# An antibody Fv against Brachionus thioredoxin: the interface, round by round

The target is thioredoxin from Brachionus.

Target sequence: MVVRKVNTINEFNSYLQNPTFKSTVVKFTAQWCGPCRIIQPYFEQLSCSYPSVQFLEVDVDHLPDIMNWAQVRAMPTFTVFKNCIKIQEMVGVDQNELHNLIRKFAF

Starting antibody, heavy and light variable domains, each numbered sequentially: VH: QVQLQESGPGLVKPSETLSLTCSVSGASVSKYSWIWIRQPAGKGLEWIGRFSYKGTANYNPSLRSRVTMSVDTSKNQFSLKLTSVTAADTAVYYCARQVLKDNGWPVFDYWGQGTLVTVSS VL: DIQMTQSPATLSASVGDRVSITCRASQSIYDFLAWYQQKPGKAPKLLIYKASSLLSGVPSRFSGSGSGSEFTLTISSLQPDDFAIYYCQQLYILPWTFGQGTKVEIK

The predicted pose of the binder on its target:
Amino acid sequence: MVVRKVNTINEFNSYLQNPTFKSTVVKFTAQWCGPCRIIQPYFEQLSCSYPSVQFLEVDVDHLPDIMNWAQVRAMPTFTVFKNCIKIQEMVGVDQNELHNLIRKFAF
Amino acid sequence: QVQLQESGPGLVKPSETLSLTCSVSGASVSKYSWIWIRQPAGKGLEWIGRFSYKGTANYNPSLRSRVTMSVDTSKNQFSLKLTSVTAADTAVYYCARQVLKDNGWPVFDYWGQGTLVTVSS
Amino acid sequence: DIQMTQSPATLSASVGDRVSITCRASQSIYDFLAWYQQKPGKAPKLLIYKASSLLSGVPSRFSGSGSGSEFTLTISSLQPDDFAIYYCQQLYILPWTFGQGTKVEIK
């Protein structure tokens, strides 16, 4: 329930630099992306289960520069950042794989 | 009222580049996503790709190596380039506007009238 | 790619008939389906989106039903203006593929 939508590049950088969180998971999405829409409730559910992880959403049509910087080529992509560095990513909508990804970096 | 009109050469030689432009009136190209679709004579419809207002593009994998889409905001136009054409690329080409309805359902609400492009020696 | 298969390929009917066209997807597309009407020399015209939502200005004799992988377009009482080719399109996963079309013609 605490998935934050990123509105600007500056806001994205500020979120990544927030020392409160151990890691950040970013969902790269688009409003027209069917699979992105289908997985969204599960992504939001995980945000409530793992409060030590920051959950962000980046719309690739709105913020193409962030998508390009992160080298995202497919939707949805879930990318984990720690200390502003991309450390792992997952492409697709496998719920178990997504859960395992987030749990791995929750501690 | 939103209107879309395709323009470009009607005849293109094999191996050359097909270039089409969609002129838009009644809406700004910088505020929507834009679509190219084609239809060979007497055949079905093929989605070519989409281009978002800030430059994100997605192309049909069957054409990805040969297709480029772009926007010219000063002329309120968006364009299609398809390289290395063959007779198989002969079709009516349509441009369209993509919008979202009902919390994220993509629809193509306005279409151009279509322009025939023939690939022939 | 998601394959969309329409049946029948051609449908002969008289004014006043109730007609139905079926569209099958090669995998679940939930309700990400649109129906179009195309007359000779014209661009396709959107009739229905989200499987069953009628676009404003489309006559109420048109209706759509189905979800998942099987969908139906129904015309409750065929009118002279309805003789055309009808296409379904999935908008779940790129590329957004069309069915091959169903021609509705005069019996």

Every structure and every outcome below is computed, inferred from a structure prediction model rather than measured in the laboratory.

## Heavy CDR-H2 and light CDR-L1

**Round 1** pairs heavy N58F with light F32Y. Heavy N58, in CDR-H2, packs against the target's W32. Light F32, in CDR-L1, lies against target G34 and R37. The double change is expected to be a stronger binder than the starting design, so it becomes the parent sequence. Heavy F58 now reaches W32, V60, M67, R73, A74 and M75 on the target, while light Y32 keeps G34 and adds a hydrogen bond to R37. Two backbone hydrogen bonds disappear, from heavy N103 to R37 and from light Y92 to G34. The broad new contact of a large aromatic ring probably helps, but the two changes were not tested apart.

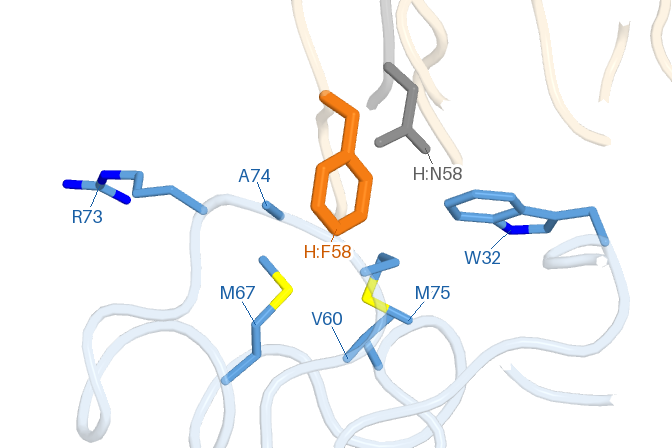
Heavy N58F with target residues W32, V60, M67, R73, A74 and M75; the old side chain is gray, the new one orange and the target blue. Throughout, dashed lines are the polar contacts of just the one model drawn; the discussion ignores those that don't recur across predictions.

## Around heavy position 56

Round 2 changes heavy T56I, in CDR-H2, and heavy L100R, in CDR-H3. The T56 side chain hydrogen-bonds to the backbone of target V60 and packs on V60, D61 and M67; L100 packs on target Q31 and W32. The pair falls far behind in the prediction, and the parent sequence stays. I56 still finds P64 and M67, and R100 hydrogen-bonds to Q31, but heavy F58 loses V60. A likely factor is that isoleucine's side chain cannot form a hydrogen bond, so the one to V60 is gone.

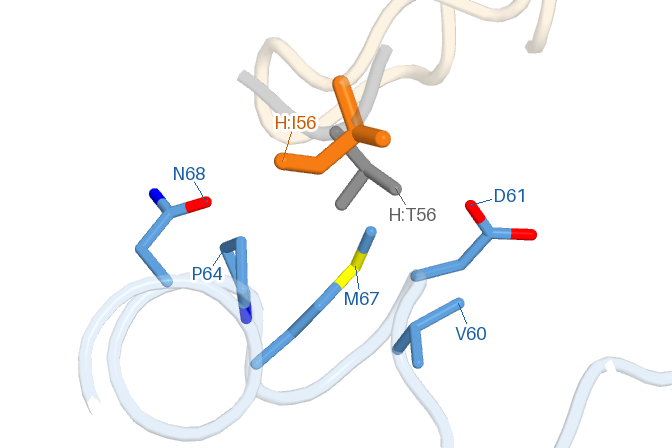
Heavy T56I with target residues V60, D61, P64, M67 and N68.

Round 3 makes three heavy-chain changes to the same parent: T56H, F58A and P106I. T56 and F58 hold the contacts already described, and P106, in CDR-H3, packs on target W32. The trio is predicted to diminish binding severely and is dropped. The model no longer settles on a clear arrangement of the two partners, so new contacts cannot be read. Alanine is far smaller than phenylalanine, and lost coverage at position 58 may contribute.

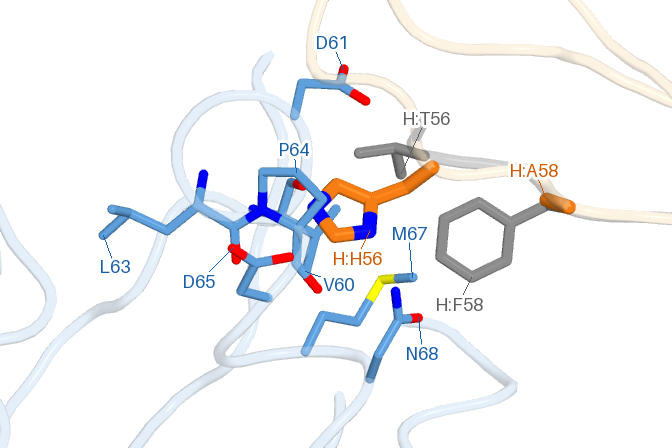
Heavy F58A and T56H, laid onto the earlier design's pose, with target residues V60, D61, L63, P64, D65, M67 and N68.

## Light CDR-L1 and CDR-L3

Round 4 moves to the light chain with Y32R, Y92A and I93L. Y32 touches target G34 and hydrogen-bonds to R37; Y92 packs on G34, P35 and I38; I93 packs on P35. The modelled interaction gets much weaker, and the parent sequence is kept. Again the predicted placement is too uncertain to give contacts. One plausible problem is R32, which would bring a positive charge toward the target's own positive R37.

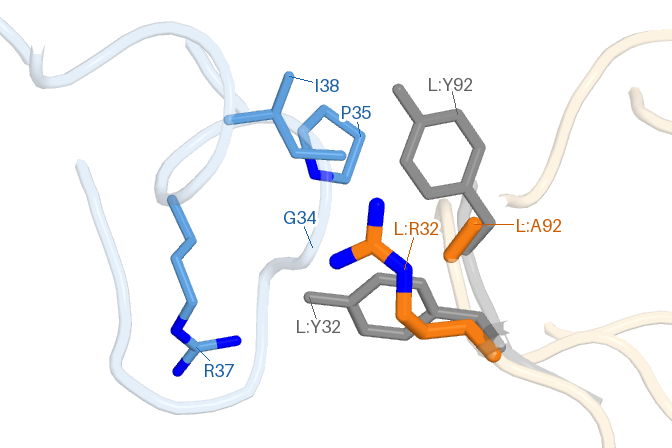
Light Y32R and Y92A, laid onto the earlier design's pose, with target residues G34, P35, R37 and I38.

## Heavy CDR-H2 and its neighbours

Round 5 combines heavy S52Q, T56F and L100H. S52 makes only slight contact with target D61, T56 bonds to the V60 backbone, and L100 covers Q31 and W32. This variant scores far below the parent sequence, which remains in place. Q52 packs on D61, F56 on M67 and N68, and H100 on W32 alone, while heavy K54 loses P64. Phenylalanine adds bulk at position 56 but cannot replace threonine's side-chain hydrogen bond, which may be part of the cost.

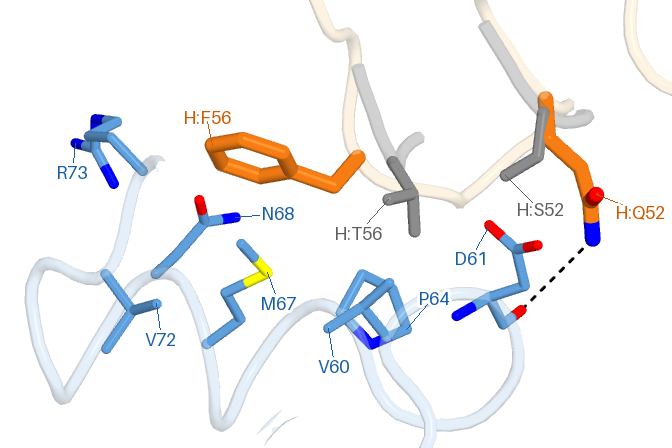
Heavy T56F and S52Q with target residues V60, D61, P64, M67, N68, V72 and R73.

Round 6 joins heavy R50T to light Y32E. Heavy R50, in CDR-H2, packs on target W32 and forms a salt bridge with D61; light Y32 has its G34 contact and R37 hydrogen bond. The variant is expected to be a much weaker binder and goes no further. The model offers no dependable pose. Threonine carries no charge, so it cannot keep the salt bridge to D61, a reasonable suspect here.

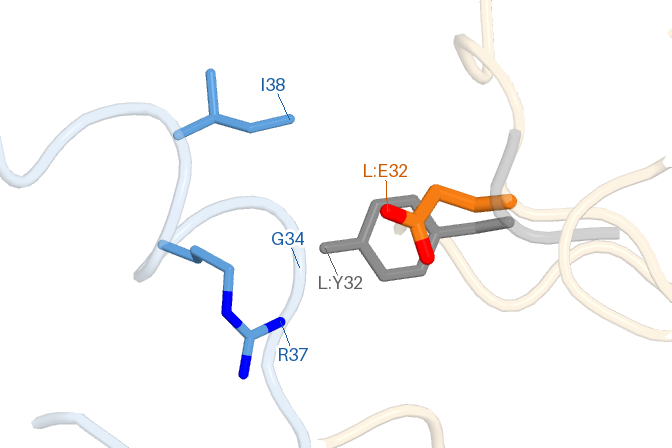
Light Y32E, laid onto the earlier design's pose, with target residues G34, R37 and I38.

Round 7 tries heavy T56L with light W96Y. T56 is the V60-bonding residue; light W96, in CDR-L3, packs on target W32. In the prediction the pair comes out far behind, leaving the parent sequence unchanged. L56 packs on V60 and M67 without a hydrogen bond, and Y96 only grazes W32. Heavy N103 regains its backbone hydrogen bond to R37, as it also did in rounds 2 and 5, yet that does not rescue the design. The missing bond at position 56 and the thinner contact at 96 could both matter.

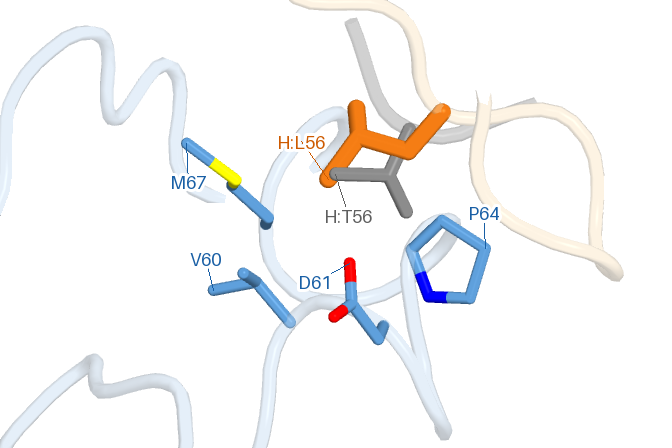
Heavy T56L with target residues V60, D61, P64 and M67.

Round 8 brings together heavy T56K, light I93W and light W96F. In the parent, T56 bonds to V60, I93 packs on target P35, and W96 packs on target W32. Binding is predicted to drop sharply, so these changes are not kept. K56 packs on M67 and hydrogen-bonds to N68, W93 spreads over target P35, P76 and G92, and F96 stays on W32. Meanwhile heavy K54 loses P64 and heavy P106 loses W32. The larger tryptophan at 93 gains contacts of its own, but perhaps at its neighbours' expense.

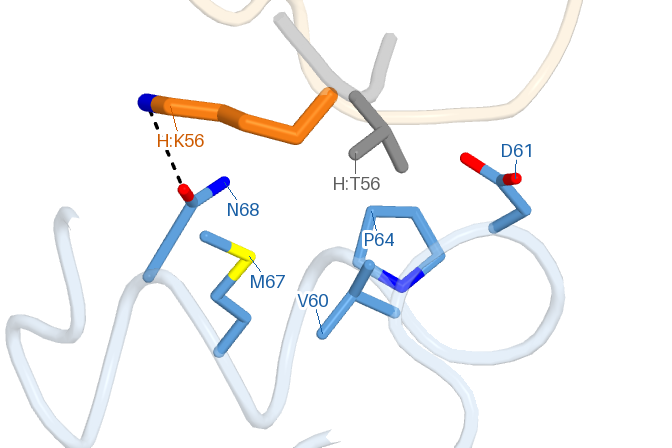
Heavy T56K with target residues V60, D61, P64, M67 and N68.

Round 9 changes two light-chain residues, Y32H and L94E. Y32 serves G34 and R37, and L94, in CDR-L3, packs on target W32. The modelled interaction weakens greatly; the parent sequence carries on. No trustworthy arrangement emerges to show what the new residues do. Glutamate is charged where leucine was greasy, a probable mismatch with the aromatic W32.

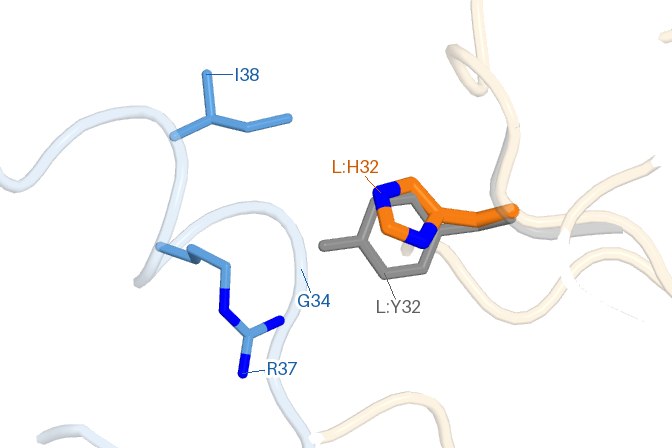
Light Y32H, laid onto the earlier design's pose, with target residues G34, R37 and I38.

Round 10 changes heavy K54Y and T56N, both in CDR-H2. K54 packs on target P64, near T56 and its V60 bond. The result scores far below the parent sequence and is set aside. Y54 packs on D61 and H62, while the N56 side chain hydrogen-bonds to the backbone of D61 rather than V60 and packs on P64. Asparagine is polar too, so having a hydrogen bond at position 56 may not suffice if its partner changes.

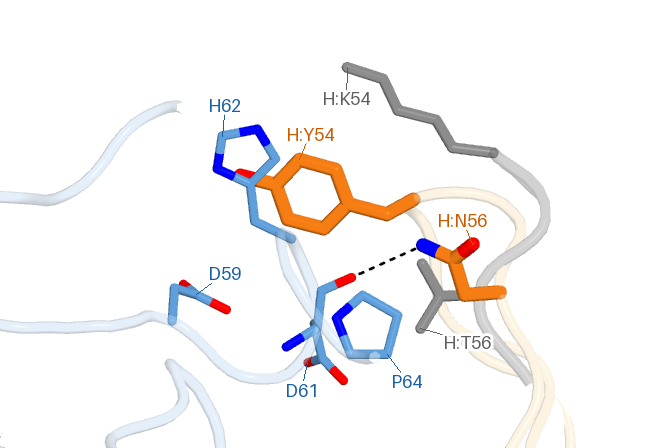
Heavy T56N and K54Y, with the old binder laid onto the new pose, and target residues D59, D61, H62 and P64.

Round 11 unites heavy R50H, heavy A57W and light Y32H. R50 provides the salt bridge to D61, A57 makes only passing contact with target M67, and light Y32 bonds to R37. The combination is predicted to diminish binding strongly, and the parent sequence holds. The interface is again unresolved. Histidine is less reliably charged than arginine, so a weakened link to D61 is one possible cause.

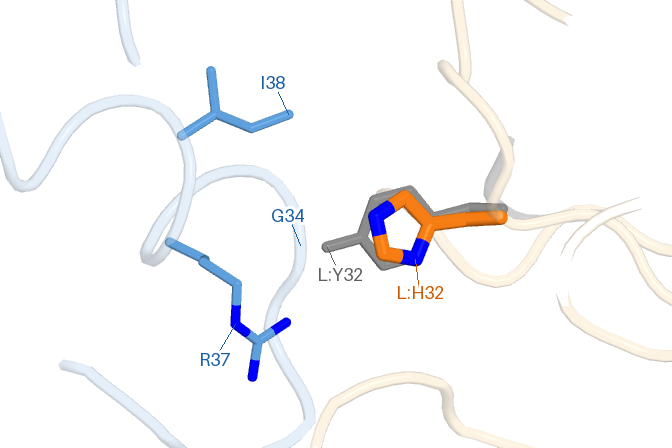
Light Y32H, laid onto the earlier design's pose, with target residues G34, R37 and I38.

## Heavy CDR-H2 and CDR-H3 with light CDR-L3

Round 12 combines heavy S52G, heavy W105Y and light Y92F. S52 touches D61 only lightly, W105, in CDR-H3, has no lasting contact in this parent, and light Y92 packs on G34, P35 and I38. The variant comes out ahead in the prediction and becomes the new parent sequence. F92 keeps all three contacts, G52 and Y105 behave much like the residues they replace, and heavy Y53 now packs on D61. Losing tyrosine's polar hydroxyl may suit the largely nonpolar surroundings of light 92, though the contacts explain little and no single change can take the credit.

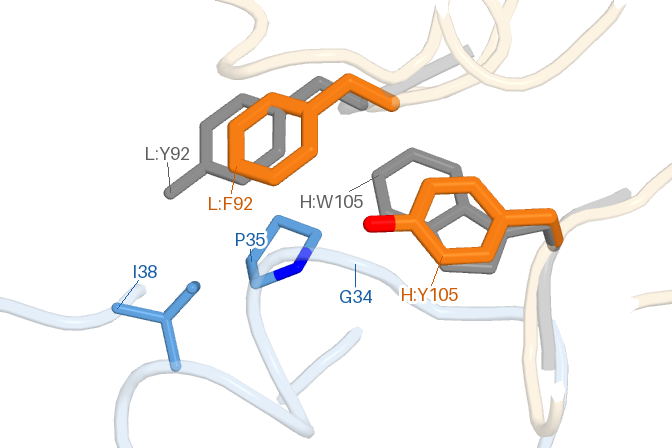
Light Y92F and heavy W105Y with target residues G34, P35 and I38.

Round 13 applies heavy L100G and light I93L to the new parent. L100 packs on target Q31 and W32, and I93 on P35. Predicted binding is essentially unchanged, so the parent sequence stays. G100 has no lasting contact and L93 only brushes P35. These two contacts may therefore contribute little, unless a gain and a loss cancel.

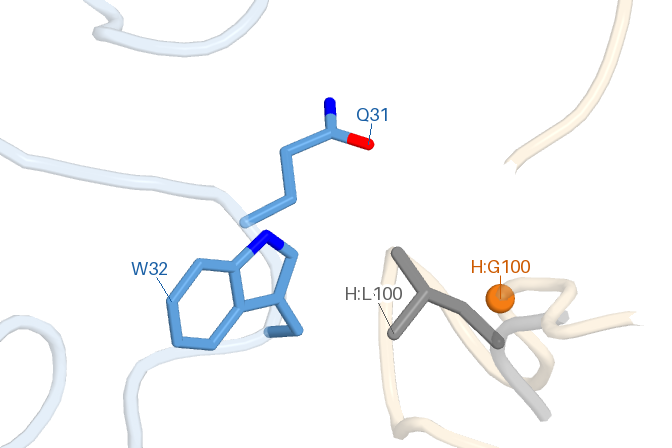
Heavy L100G with target residues Q31 and W32.

## Light CDR-L1 and heavy CDR-H3

Round 14 sets light Y32H beside light L94F. Y32 touches G34 and bonds to R37; L94 packs on target W32. The pair is expected to be a weaker binder, and it is not adopted. H32 keeps the R37 hydrogen bond but loses G34, F94 still packs on W32, and heavy K54 loses a hydrogen bond to H62. Histidine's smaller side chain may cover the target less well.

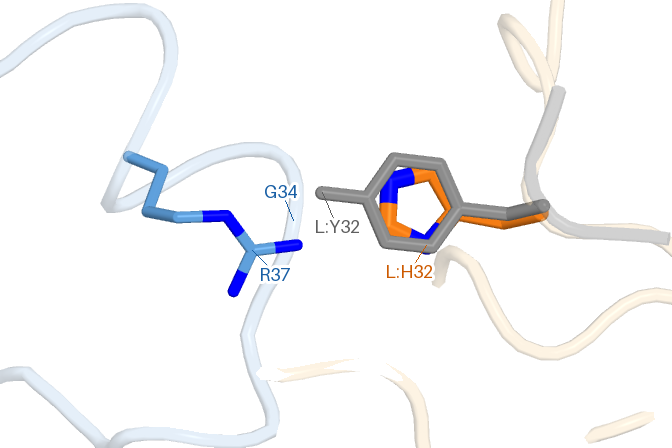
Light Y32H with target residues G34 and R37.

Round 15 pairs heavy L100N with heavy N103G, both in CDR-H3. L100 covers Q31 and W32, and the backbone of N103 hydrogen-bonds to R37. The variant scores level with the parent sequence, which is retained. N100 and G103 make only faint contacts, and the bond to R37 is gone. Together with round 13, this suggests that the model leans little on the side chain at position 100.

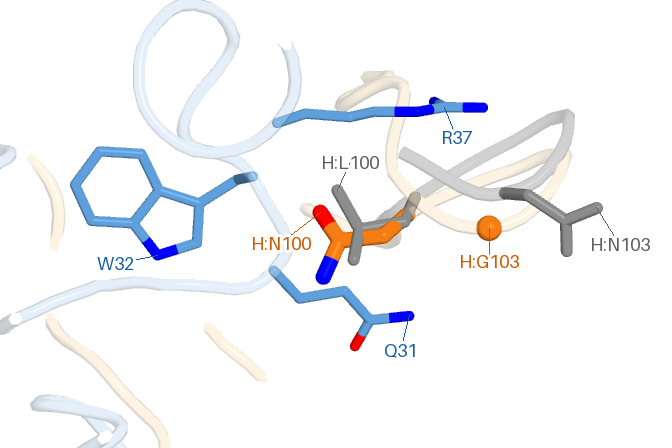
Heavy L100N and N103G with target residues Q31, W32 and R37.

## Along heavy CDR-H2

Round 16 places two tryptophans, heavy K54W and F58W. The K54 side chain hydrogen-bonds to both the backbone and side chain of H62 and packs on H62 and P64; F58 packs on W32, V60, M67 and M75. The modelled interaction gets far weaker, and the parent sequence survives. W54 retains D61 and H62 contacts, including a hydrogen bond to H62, and W58 covers W32, M67, R73, A74 and M75. However, V60 is lost by both residue 58 and heavy T56, and heavy Y53 leaves D61. The added bulk may crowd out neighbouring contacts.

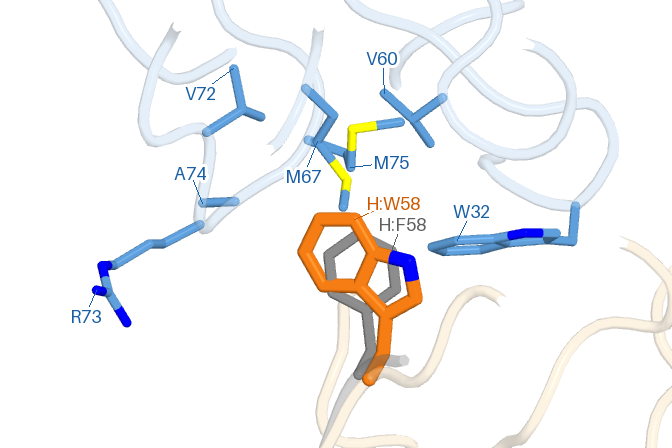
Heavy F58W with target residues W32, V60, M67, V72, R73, A74 and M75.

Round 17 tests heavy F58M, heavy N103R and light W96F. F58 has its broad contact, N103 its backbone bond to R37, and W96 its packing on target W32. This variant comes out behind in the prediction, so the parent sequence stands. M58 touches W32, R73, A74 and M75 but not V60 or M67; R103 keeps the backbone bond, F96 stays on W32, and heavy K54 loses its bond to the H62 backbone. Methionine has no aromatic ring, which may make it a poorer fit at 58.

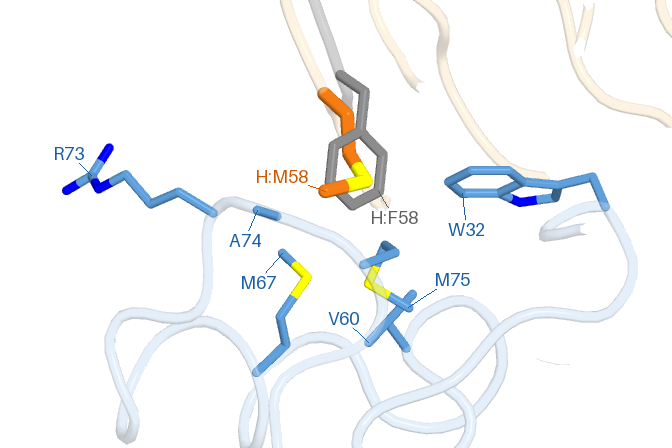
Heavy F58M with target residues W32, V60, M67, R73, A74 and M75.

The best design overall is the one from round 12, predicted to be a far stronger binder than the start. It carries heavy S52G, N58F and W105Y, and light F32Y and Y92F: VH: QVQLQESGPGLVKPSETLSLTCSVSGASVSKYSWIWIRQPAGKGLEWIGRFGYKGTAFYNPSLRSRVTMSVDTSKNQFSLKLTSVTAADTAVYYCARQVLKDNGYPVFDYWGQGTLVTVSS VL: DIQMTQSPATLSASVGDRVSITCRASQSIYDYLAWYQQKPGKAPKLLIYKASSLLSGVPSRFSGSGSGSEFTLTISSLQPDDFAIYYCQQLFILPWTFGQGTKVEIK

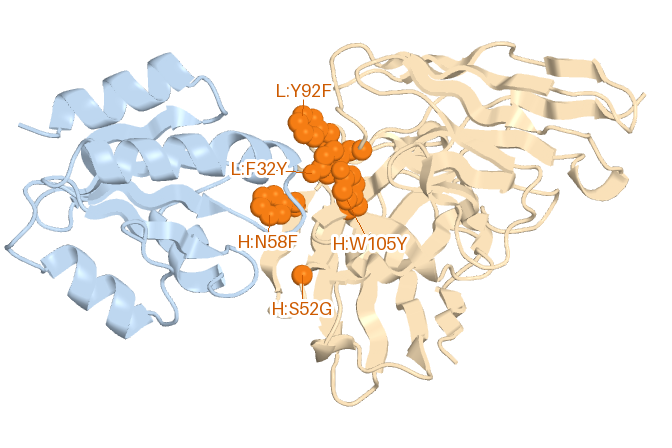
The whole final complex, with the target pale blue, the binder pale orange and the side chains that differ from the start shown as orange spheres.

## What this target wants from a binder

The predictions favor a large aromatic side chain at heavy 58, set among target W32, V60, M67 and M75. Phenylalanine is the best seen; alanine, methionine and tryptophan all appear in losing combinations. Beside it, they favor threonine at heavy 56, small and able to hydrogen-bond to the V60 backbone. Six replacements there, greasy, aromatic, charged and polar, all sit in variants that fall far behind, though always with other changes.

Heavy 50 seems to want a positive charge facing D61, and heavy 54 a lysine that can reach H62. On the light chain, tyrosine at 32 pairs with R37 and G34, while arginine, glutamate and histidine there all accompany losses. An aromatic residue at light 92 suits G34, P35 and I38, and greasy or aromatic residues at light 94 and 96 suit W32, with tryptophan the safest choice at 96.

Heavy 100 and 103 look more forgiving, as does swapping isoleucine for leucine at light 93. The main things to avoid are oversized side chains in CDR-H2 outside position 58, loss of the charge at heavy 50, and a charged residue at light 32 or 94. Because most changes were tested in groups, these are leanings of the model, not proven rules.